Side-chain replacements in a minibinder for an HMG box protein

The target is an HMG box domain-containing protein from Symbiodiniaceae.

Target sequence: MANEQPRRPASAYFLWLTASREEIAKGLGTKKASEVSKKAGELWKAMSEGEKQEFEVQARSLKSEYDKRMSLFKAQGGVVTRKRPAEAKEDKPRRPAGGAYGCFLAAEREEIAKSLPEGHKMTDVGKAAGERWRSLTEEEKQPYEEEYQKKLAEYKEAKQSYEETRTIDLVELARPNKKAMAGA

Starting binder: GSIGRIRVEYEFMLKSGRTATMILFVEYDKDDGSARGMLVVNSKTVAEFLEENKDEIAEELGEVFLELKDHPEDELEMGFEMVLEEIADLINQ

Folding the sequences together gives this model.
């Protein structure tokens, strides 16, 4: 099983707004997020407990599943993390090495090592791997060539992503409320 | 003491067929109501749009923040996500 940190569950408000946002925007005559968000918040606050119930039930179910997955994640040695802006930078991707042979070696290294006498050296594994590779037909090499091409395509996409990553400092979204005490 | 931190990630497809990701970071002070924002994106095209429009983007994010800052955090996050969705739509017009 993969030991991957679970994503946060949707809230009742999130579930309701996702289902309702198009109608809210239509009623307002605008899709501007600030206006839709303001109206959505007002509508949600005004909704009765009964009107909210379906979404609260769904949210509790999602929260329960999240809690189970989080417990399992922690039990398997997982560590909960939250990434900061500086931590959002990607590692520089590395070009896959060795071509199709590199893919073959990665897949077969353990089996090749097991086939050798106890006490073998790492160079013995390399020699045996090379001999096996050279004995493969072109048809037998084809899966490794396909794997290499996939890895190469993934590398090219990751390289473009890495090179094009930018940070935009929006600076101030809201100023300290110094005047609220003075304005009456 | 009372610092709030929000991270919202939004992934979308450009007209070119390439997938782009915007990650919004907001740090705010619950005591004085101040907030600061930062976007990380993995696309030069998206970054250029964001830079050209960053004052308007900061203003709209600020409006969402001021309306929703006293609400549960997931409501505030949803408001921010809606701004990112709007930005993605404008980029793809």
């Amino acid at each position: 099983m993969a030991n991957e940190q679970p994503r946060r569950p949707a809230s009742a408000y999130f579930l309701w707004l996702t289902a309702s946002r198009e109608e809210i925007a239509k009623g307002l005559g605008t899709k501007k997020a600030s206006e839709v968000s303001k109206k959505a918040g007002e509508l949600w606050k005004a909704m009765s407990e009964g009107e909210k119930q379906e979404f609260e039930v769904q949210a509790r179910s999602l929260k329960s599943e999240y809690d189970k997955r989080m417990s399992l994640f922690k039990a398997q040695g997982g560590v909960v993390t939250r990434k900061r802006p500086a931590e959002a930078k990607e590692d520089k991707p590395r070009r896959p090495a060795g071509g199709a042979y590199g893919c073959f070696l990665a897949a077969e290294r353990e089996e090749i090592a097991k086939s050798l006498p106890e006490g073998h050296k790492m160079t013995d594994v390399g020699k045996a791997a090379g001999e096996r590779w050279r004995s493969l037909t072109e048809e037998e090499k084809q899966p490794y060539e396909e794997e290499y091409q996939k890895k190469l395509a993934e590398y090219k996409e990751a390289k473009q992503s890495y090179e094009e990553t930018r940070t935009i400092d929006l600076v101030e979204l809201a100023r300290p409320n110094k005047k609220a005490m003075a304005g009456a | 003491g009372s610092i709030g931190r929000i991270r919202v990630e939004y992934e979308f497809m450009l007209k070119s067929g390439r997938t782009a990701t915007m990650i919004l970071f907001v740090e705010y002070d619950k005591d004085d109501g101040s907030a600061r924002g930062m976007l990380v994106v993995n696309s030069k095209t998206v970054a250029e749009f964001l830079e050209e429009n960053k004052d308007e983007i900061a203003e709209e994010l600020g409006e969402v923040f001021l309306e929703l800052k006293d609400h549960p955090e997931d409501e505030l996050e949803m408001g921010f996500e809606m701004v990112l969705e709007e930005i993605a739509d404008l980029i793809n017009q």

All structures and binding effects here are computed predictions, not measurements.

Round 1. M38R/S43N changes the binder's third strand and the following loop. M38 rests on target P85 and T167, while S43 grazes target E164. For this variant, the interface is predicted to bind better, and it becomes the current lead. R38 keeps the T167 contact and hydrogen-bonds to the target backbone at A86, whereas N43 remains peripheral. The new bond, which methionine's side chain cannot donate, may explain the gain, although neither replacement is tested alone.

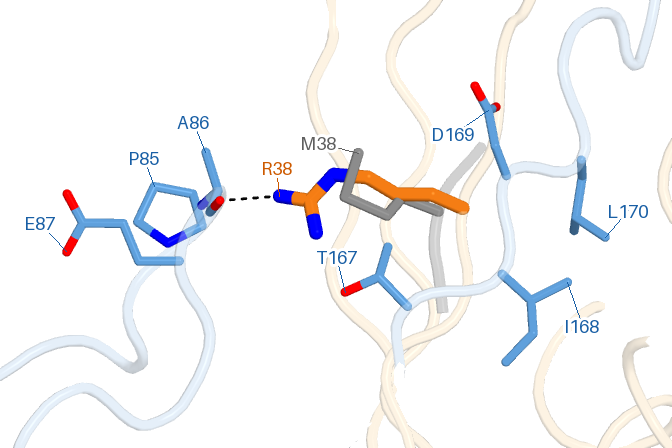
M38R near target P85, A86 and T167, with the old side chain gray, the new one orange and target residues blue. Dashes in these pictures mark polar contacts in a single prediction; the description keeps to bonds found in a majority of the models.

Round 2. R36Y/E63S/E77N/E86H spans the third strand and both helices. Binder E63 hydrogen-bonds to target S34 and E77 pairs with target R8; R36 and E86 make only glancing contacts. With these replacements, predicted binding weakens. The binder shifts, Y36 meets target V171 and E172, and H86 meets target F14. The lost hydrogen bond and salt bridge probably outweigh this new packing.

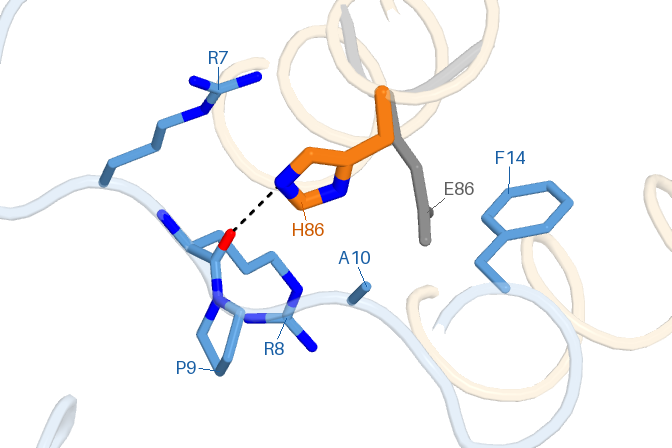
E86H near target R7, R8 and F14, with the old binder laid onto the new pose.

Round 3. R7K/A58G alters a first-strand arginine lying against target R84 and a first-helix alanine that brushes target L170, E172 and L173. Applied to this binder, the pair yields a far looser predicted binder, with no reliable docking arrangement. Glycine may destabilize the helix, but the contacts do not explain so large a loss.

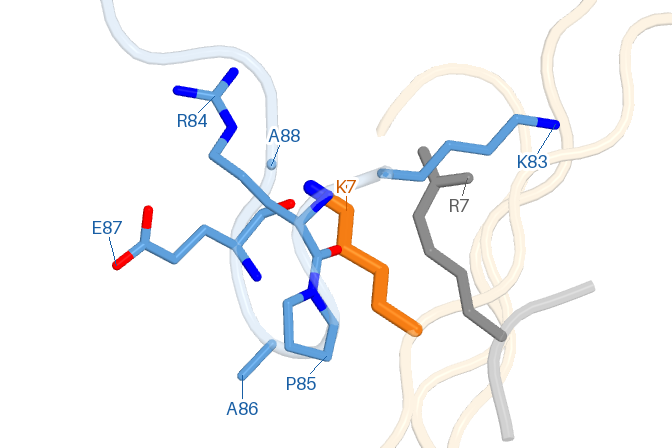
R7K near target K83, R84 and P85, with the variant laid onto the earlier pose.

Round 4. In G37A/R38M/H71F/M78Q, third-strand G37 shares backbone hydrogen bonds with target L170 and V171, and R38 bonds to target A86. Loop residue H71 touches target G41, and second-helix M78 lies on target Y13, F14 and L17. The variant's predicted grip loosens sharply, and its position becomes uncertain. Crowding at the paired strands and loss of the arginine's bond are both plausible causes.

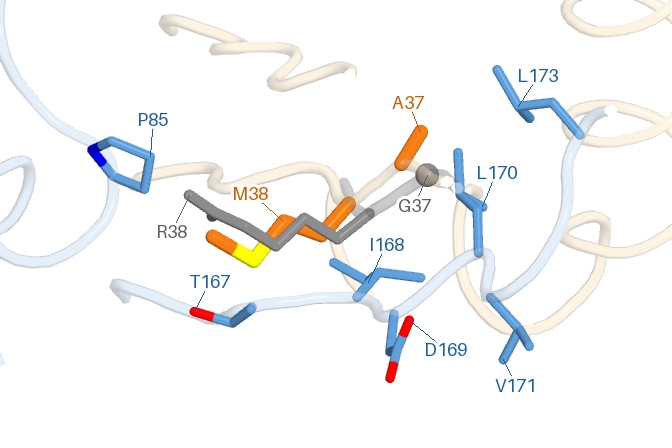
R38M and G37A beside target P85, T167, L170 and V171.

Round 5. S34W/A47F/E75W/M82T replaces third-strand S34, against target P176, and first-helix A47, against target R166. In the second helix, E75 touches target Y13, and M82 touches target A33, V36 and S37. Of the two designs, the better predicted binder is the current lead, by a wide margin. The variant cannot be placed with confidence. Three large rings may overfill the interface, while threonine lacks methionine's reach.

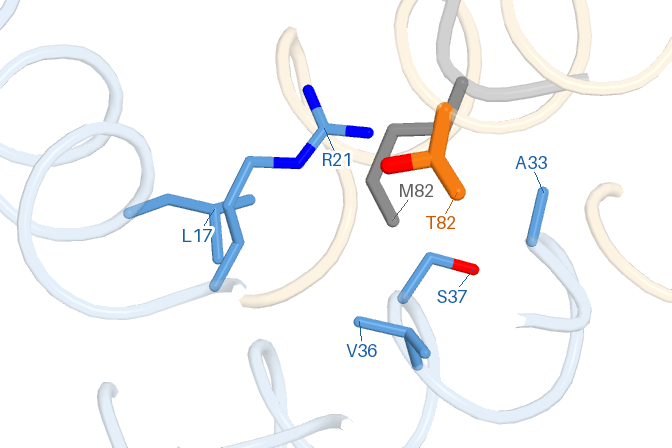
M82T near target A33, V36 and S37, with the variant laid onto the earlier pose.

Round 6. G37L/V83A changes the strand glycine paired with target L170 and V171, and a second-helix valine resting on target A33. For this variant, the interface is predicted to bind far worse. L37 touches target L170 and L173 but loses the V171 backbone bond, binder D32 parts from target P176 and N177, and A83 hardly reaches A33. Leucine seems to pry the strands apart, though the smaller helix residue may contribute.

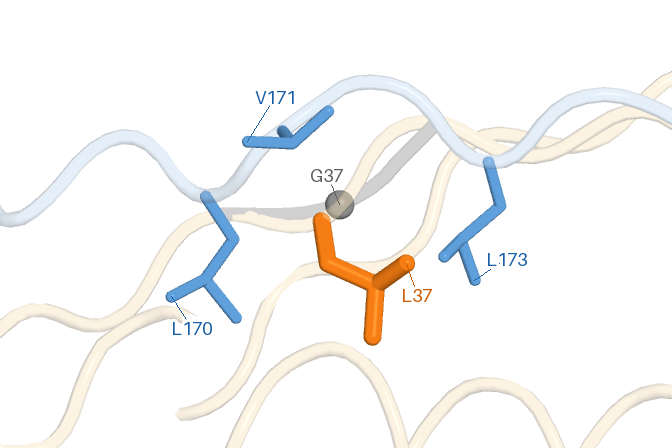
G37L beside target L170, V171 and L173.

Round 7. G37Q/V41E/M78F/E81Y involves two strand residues bonded to the target backbone, G37 at L170 and V171, and V41 at R166. In the second helix, M78 covers target Y13, F14 and L17, while E81 skims F14. With these replacements, predicted binding weakens greatly, leaving no dependable pose. Glutamine may crowd the pairing and glutamate favors strands less than valine, but the aromatic replacements could also matter.

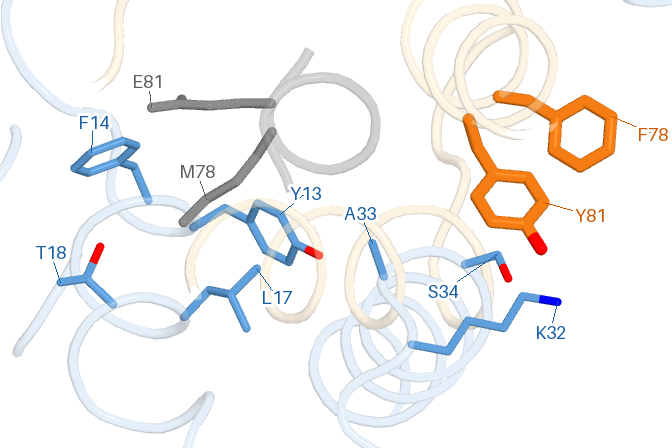
M78F and E81Y near target Y13, F14 and L17, with the variant laid onto the earlier pose.

Round 8. E75F replaces a single second-helix glutamate that lies against target Y13. Applied to this binder, it yields a much looser predicted binder with no trustworthy placement. Here one replacement accounts for the loss. Despite the aromatic neighbor, the site probably suits a smaller, polar group, which suggests that E75W also hurt in round 5.

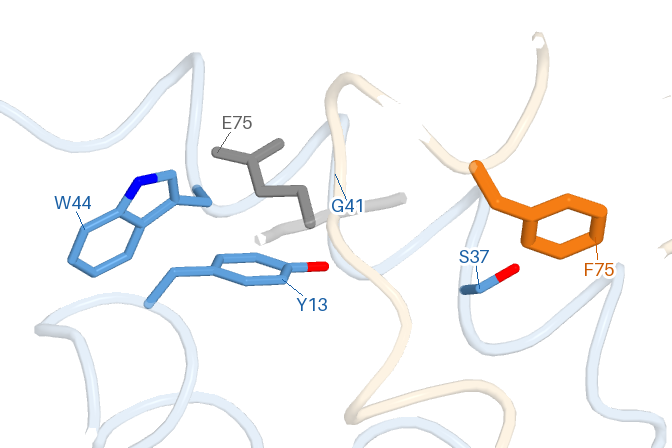
E75F near target Y13, S37 and W44, with the variant laid onto the earlier pose.

Round 9. R38K/V41A changes two third-strand residues: R38 touches target T167 and bonds to A86, while V41 pairs with the backbone of target R166. The predicted grip neither tightens nor loosens appreciably, and the current lead stays. K38 trades the A86 bond for a salt bridge with target E87, and A41 preserves the pairing. Either long, basic side chain appears serviceable at position 38.

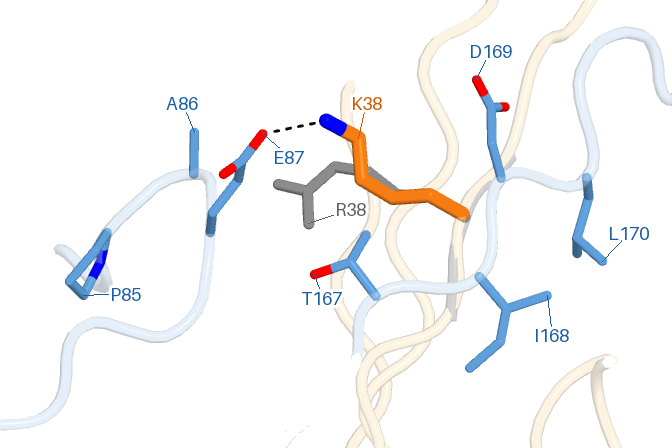
R38K near target A86, E87 and T167.

Round 10. In R18K/V40K/N43S/M78E, second-strand R18 touches target Q160 and forms a salt bridge with E164. Third-strand V40 meets target A88 and T167, loop residue N43 grazes E164, and helical M78 covers target Y13, F14 and L17. Of the two designs, the current lead is predicted to bind better. K40 gains a salt bridge with target E90, but K18 has no lasting contact and E78 retains only F14. Binder K44 also loses its backbone bond to E164, so the new charge pair probably cannot offset the losses.

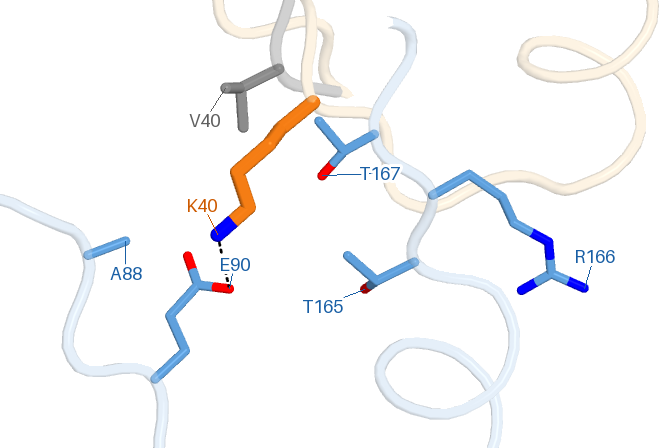
V40K near target A88, E90 and T167.

Round 11. R18W/S34V/G37K/D74F replaces strand residues R18, paired with target E164, S34, against target P176, and G37, bonded to target L170 and V171. Second-helix D74 hydrogen-bonds to target S11. For this variant, the interface is predicted to bind far worse, and no clear pose emerges. Removing two polar partners while enlarging position 37 offers several possible causes.

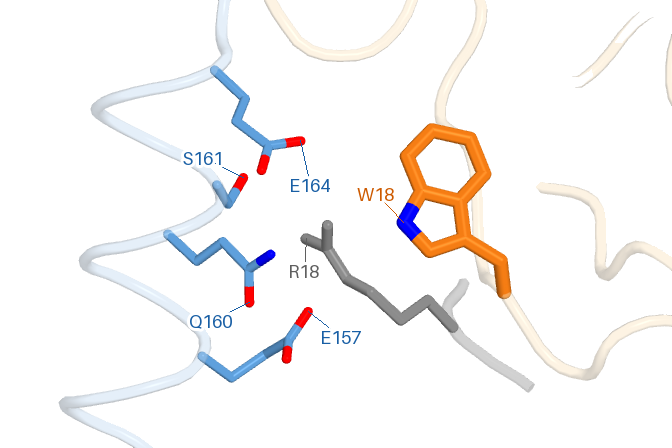
R18W near target E157, Q160 and E164, with the variant laid onto the earlier pose.

Round 12. E67D shortens a first-helix glutamate that lies on target K38, close to the like charge of target E42. With E67D, predicted binding improves, and the variant becomes the current lead. Aspartate keeps the K38 contact without approaching E42, and binder E86 regains a bond to the target backbone at A33. Relief of charge repulsion is the likely reason.

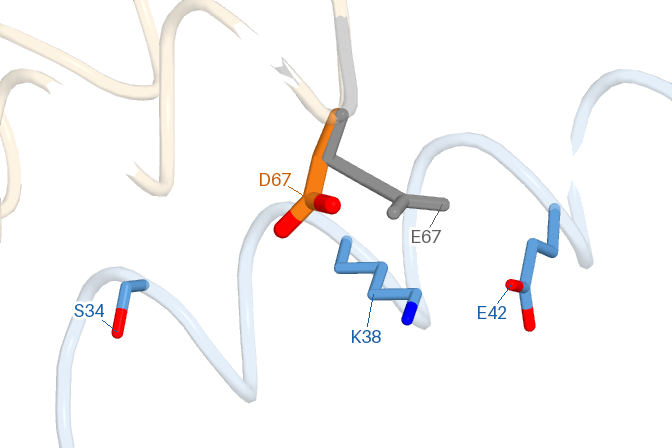
E67D near target S34, K38 and E42.

Round 13. F25E/G37A/A47R/E59D changes second-strand F25, which rests on target P85, and G37, paired with target L170 and V171. In the first helix, A47 touches target R166 and E59 has no regular partner. Applied to this binder, the set yields a far looser predicted binder. E25 scarcely reaches P85, A37 loses the V171 bond, and R47 brings positive charge beside R166, while D59 stays unengaged. Poorer packing, disturbed pairing and repulsion probably combine.

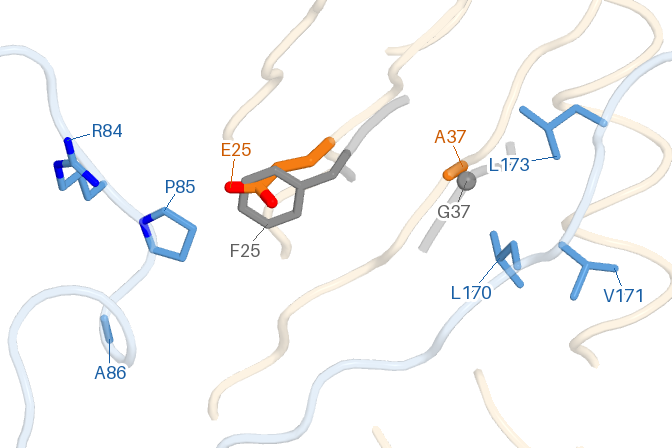
G37A and F25E with target P85, L170, V171 and L173.

Round 14. In L39I/D74E/E75D/M78R, third-strand L39 pairs with target I168 and touches L170. Along the second helix, D74 bonds to target S11, E75 meets Y13, and M78 covers Y13, F14 and L17. The predicted grip tightens, making this variant the current lead. I39 keeps the same contacts, E74 forms a salt bridge with target R8, and D75 takes over the S11 bond while touching F14. R78 lies on target A10 and F14 and bonds to the R8 backbone, despite nearby target R7. This polar network plausibly supplies the gain, though no single replacement can be credited.

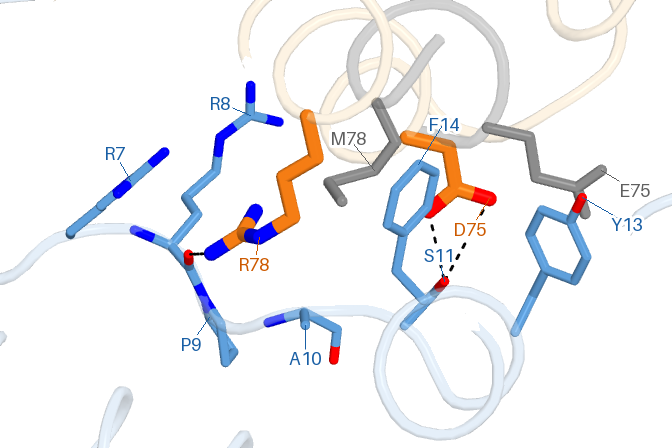
M78R and E75D near target R7, R8, S11 and F14.

Round 15. E27D/L76I alters a second-strand and a second-helix residue, neither in sustained contact with the target. Of the two designs, neither is predicted to bind clearly better, so the current lead stays. The new residues also lack steady contacts, which probably explains why these conservative changes matter little.

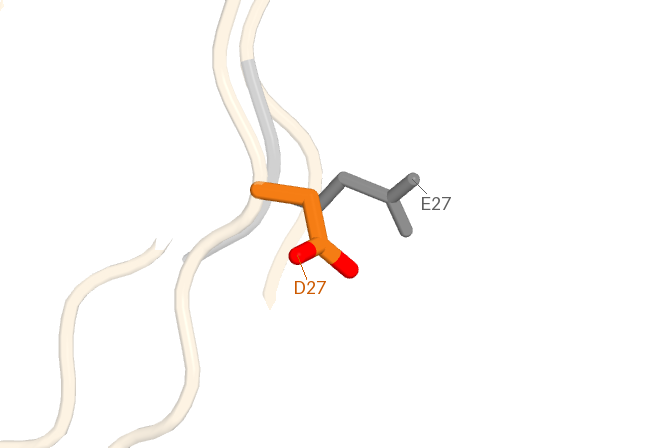
E27D, with no target residue close enough to be drawn.

Round 16. G37A/N43S/D67E/R78M changes the strand glycine paired with target L170 and V171 and restores three starting residues. N43 grazes target E164, while helical D67 and R78 bond to the target backbone at K38 and R8, respectively. For this variant, the interface is predicted to bind worse. A37 keeps both strand bonds this time and touches target L170 and L173, but E67 and M78 lose their backbone partners. The reversions may therefore explain the decline as readily as the alanine.

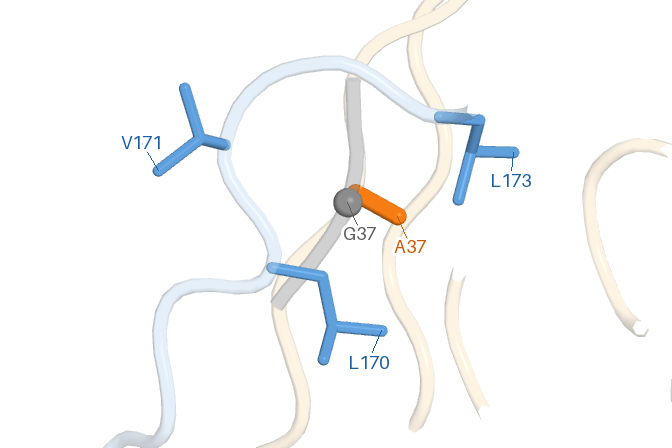
G37A beside target L170, V171 and L173.

The best design comes from round 14 and carries M38R/L39I/S43N/E67D/D74E/E75D/M78R. It has a confidently modelled interface and is predicted to bind far better than the start.

Final binder: GSIGRIRVEYEFMLKSGRTATMILFVEYDKDDGSARGRIVVNNKTVAEFLEENKDEIAEELGEVFLDLKDHPEEDLERGFEMVLEEIADLINQ

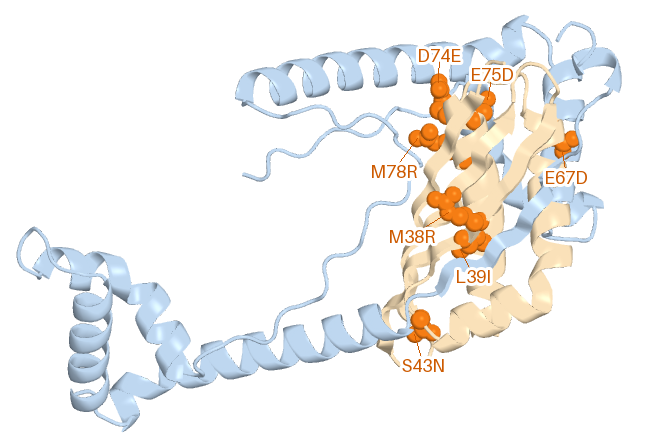
The final complex, with the target pale blue, the binder pale orange and side chains that differ from the start as orange spheres.

The predictions favor a binder strand whose positions 35, 37, 39 and 41 pair with the target backbone between R166 and A174. Glycine is the safest choice at 37: every variant enlarging it loses ground, although each also carries other replacements. Binder position 38 suits arginine or lysine, while nonpolar V26, I39, L50, I57 and L61 cover target I168, L170 and L173. Binder R18 supplies positive charge for target E157 and E164.

On the helices, the predictions favor a short acid at binder position 67, clear of target E42, and acids at 73, 74, 77, 81 and 85 facing target R7, R8 and R21. Aspartate at 75 and arginine at 78 combine hydrogen bonds with packing on target F14, while M82 provides a long nonpolar side chain against target F14, L17 and V36. They argue against an aromatic ring at 75 and, less directly, against positive charge beside target R166 or giving up established hydrogen bonds for extra bulk.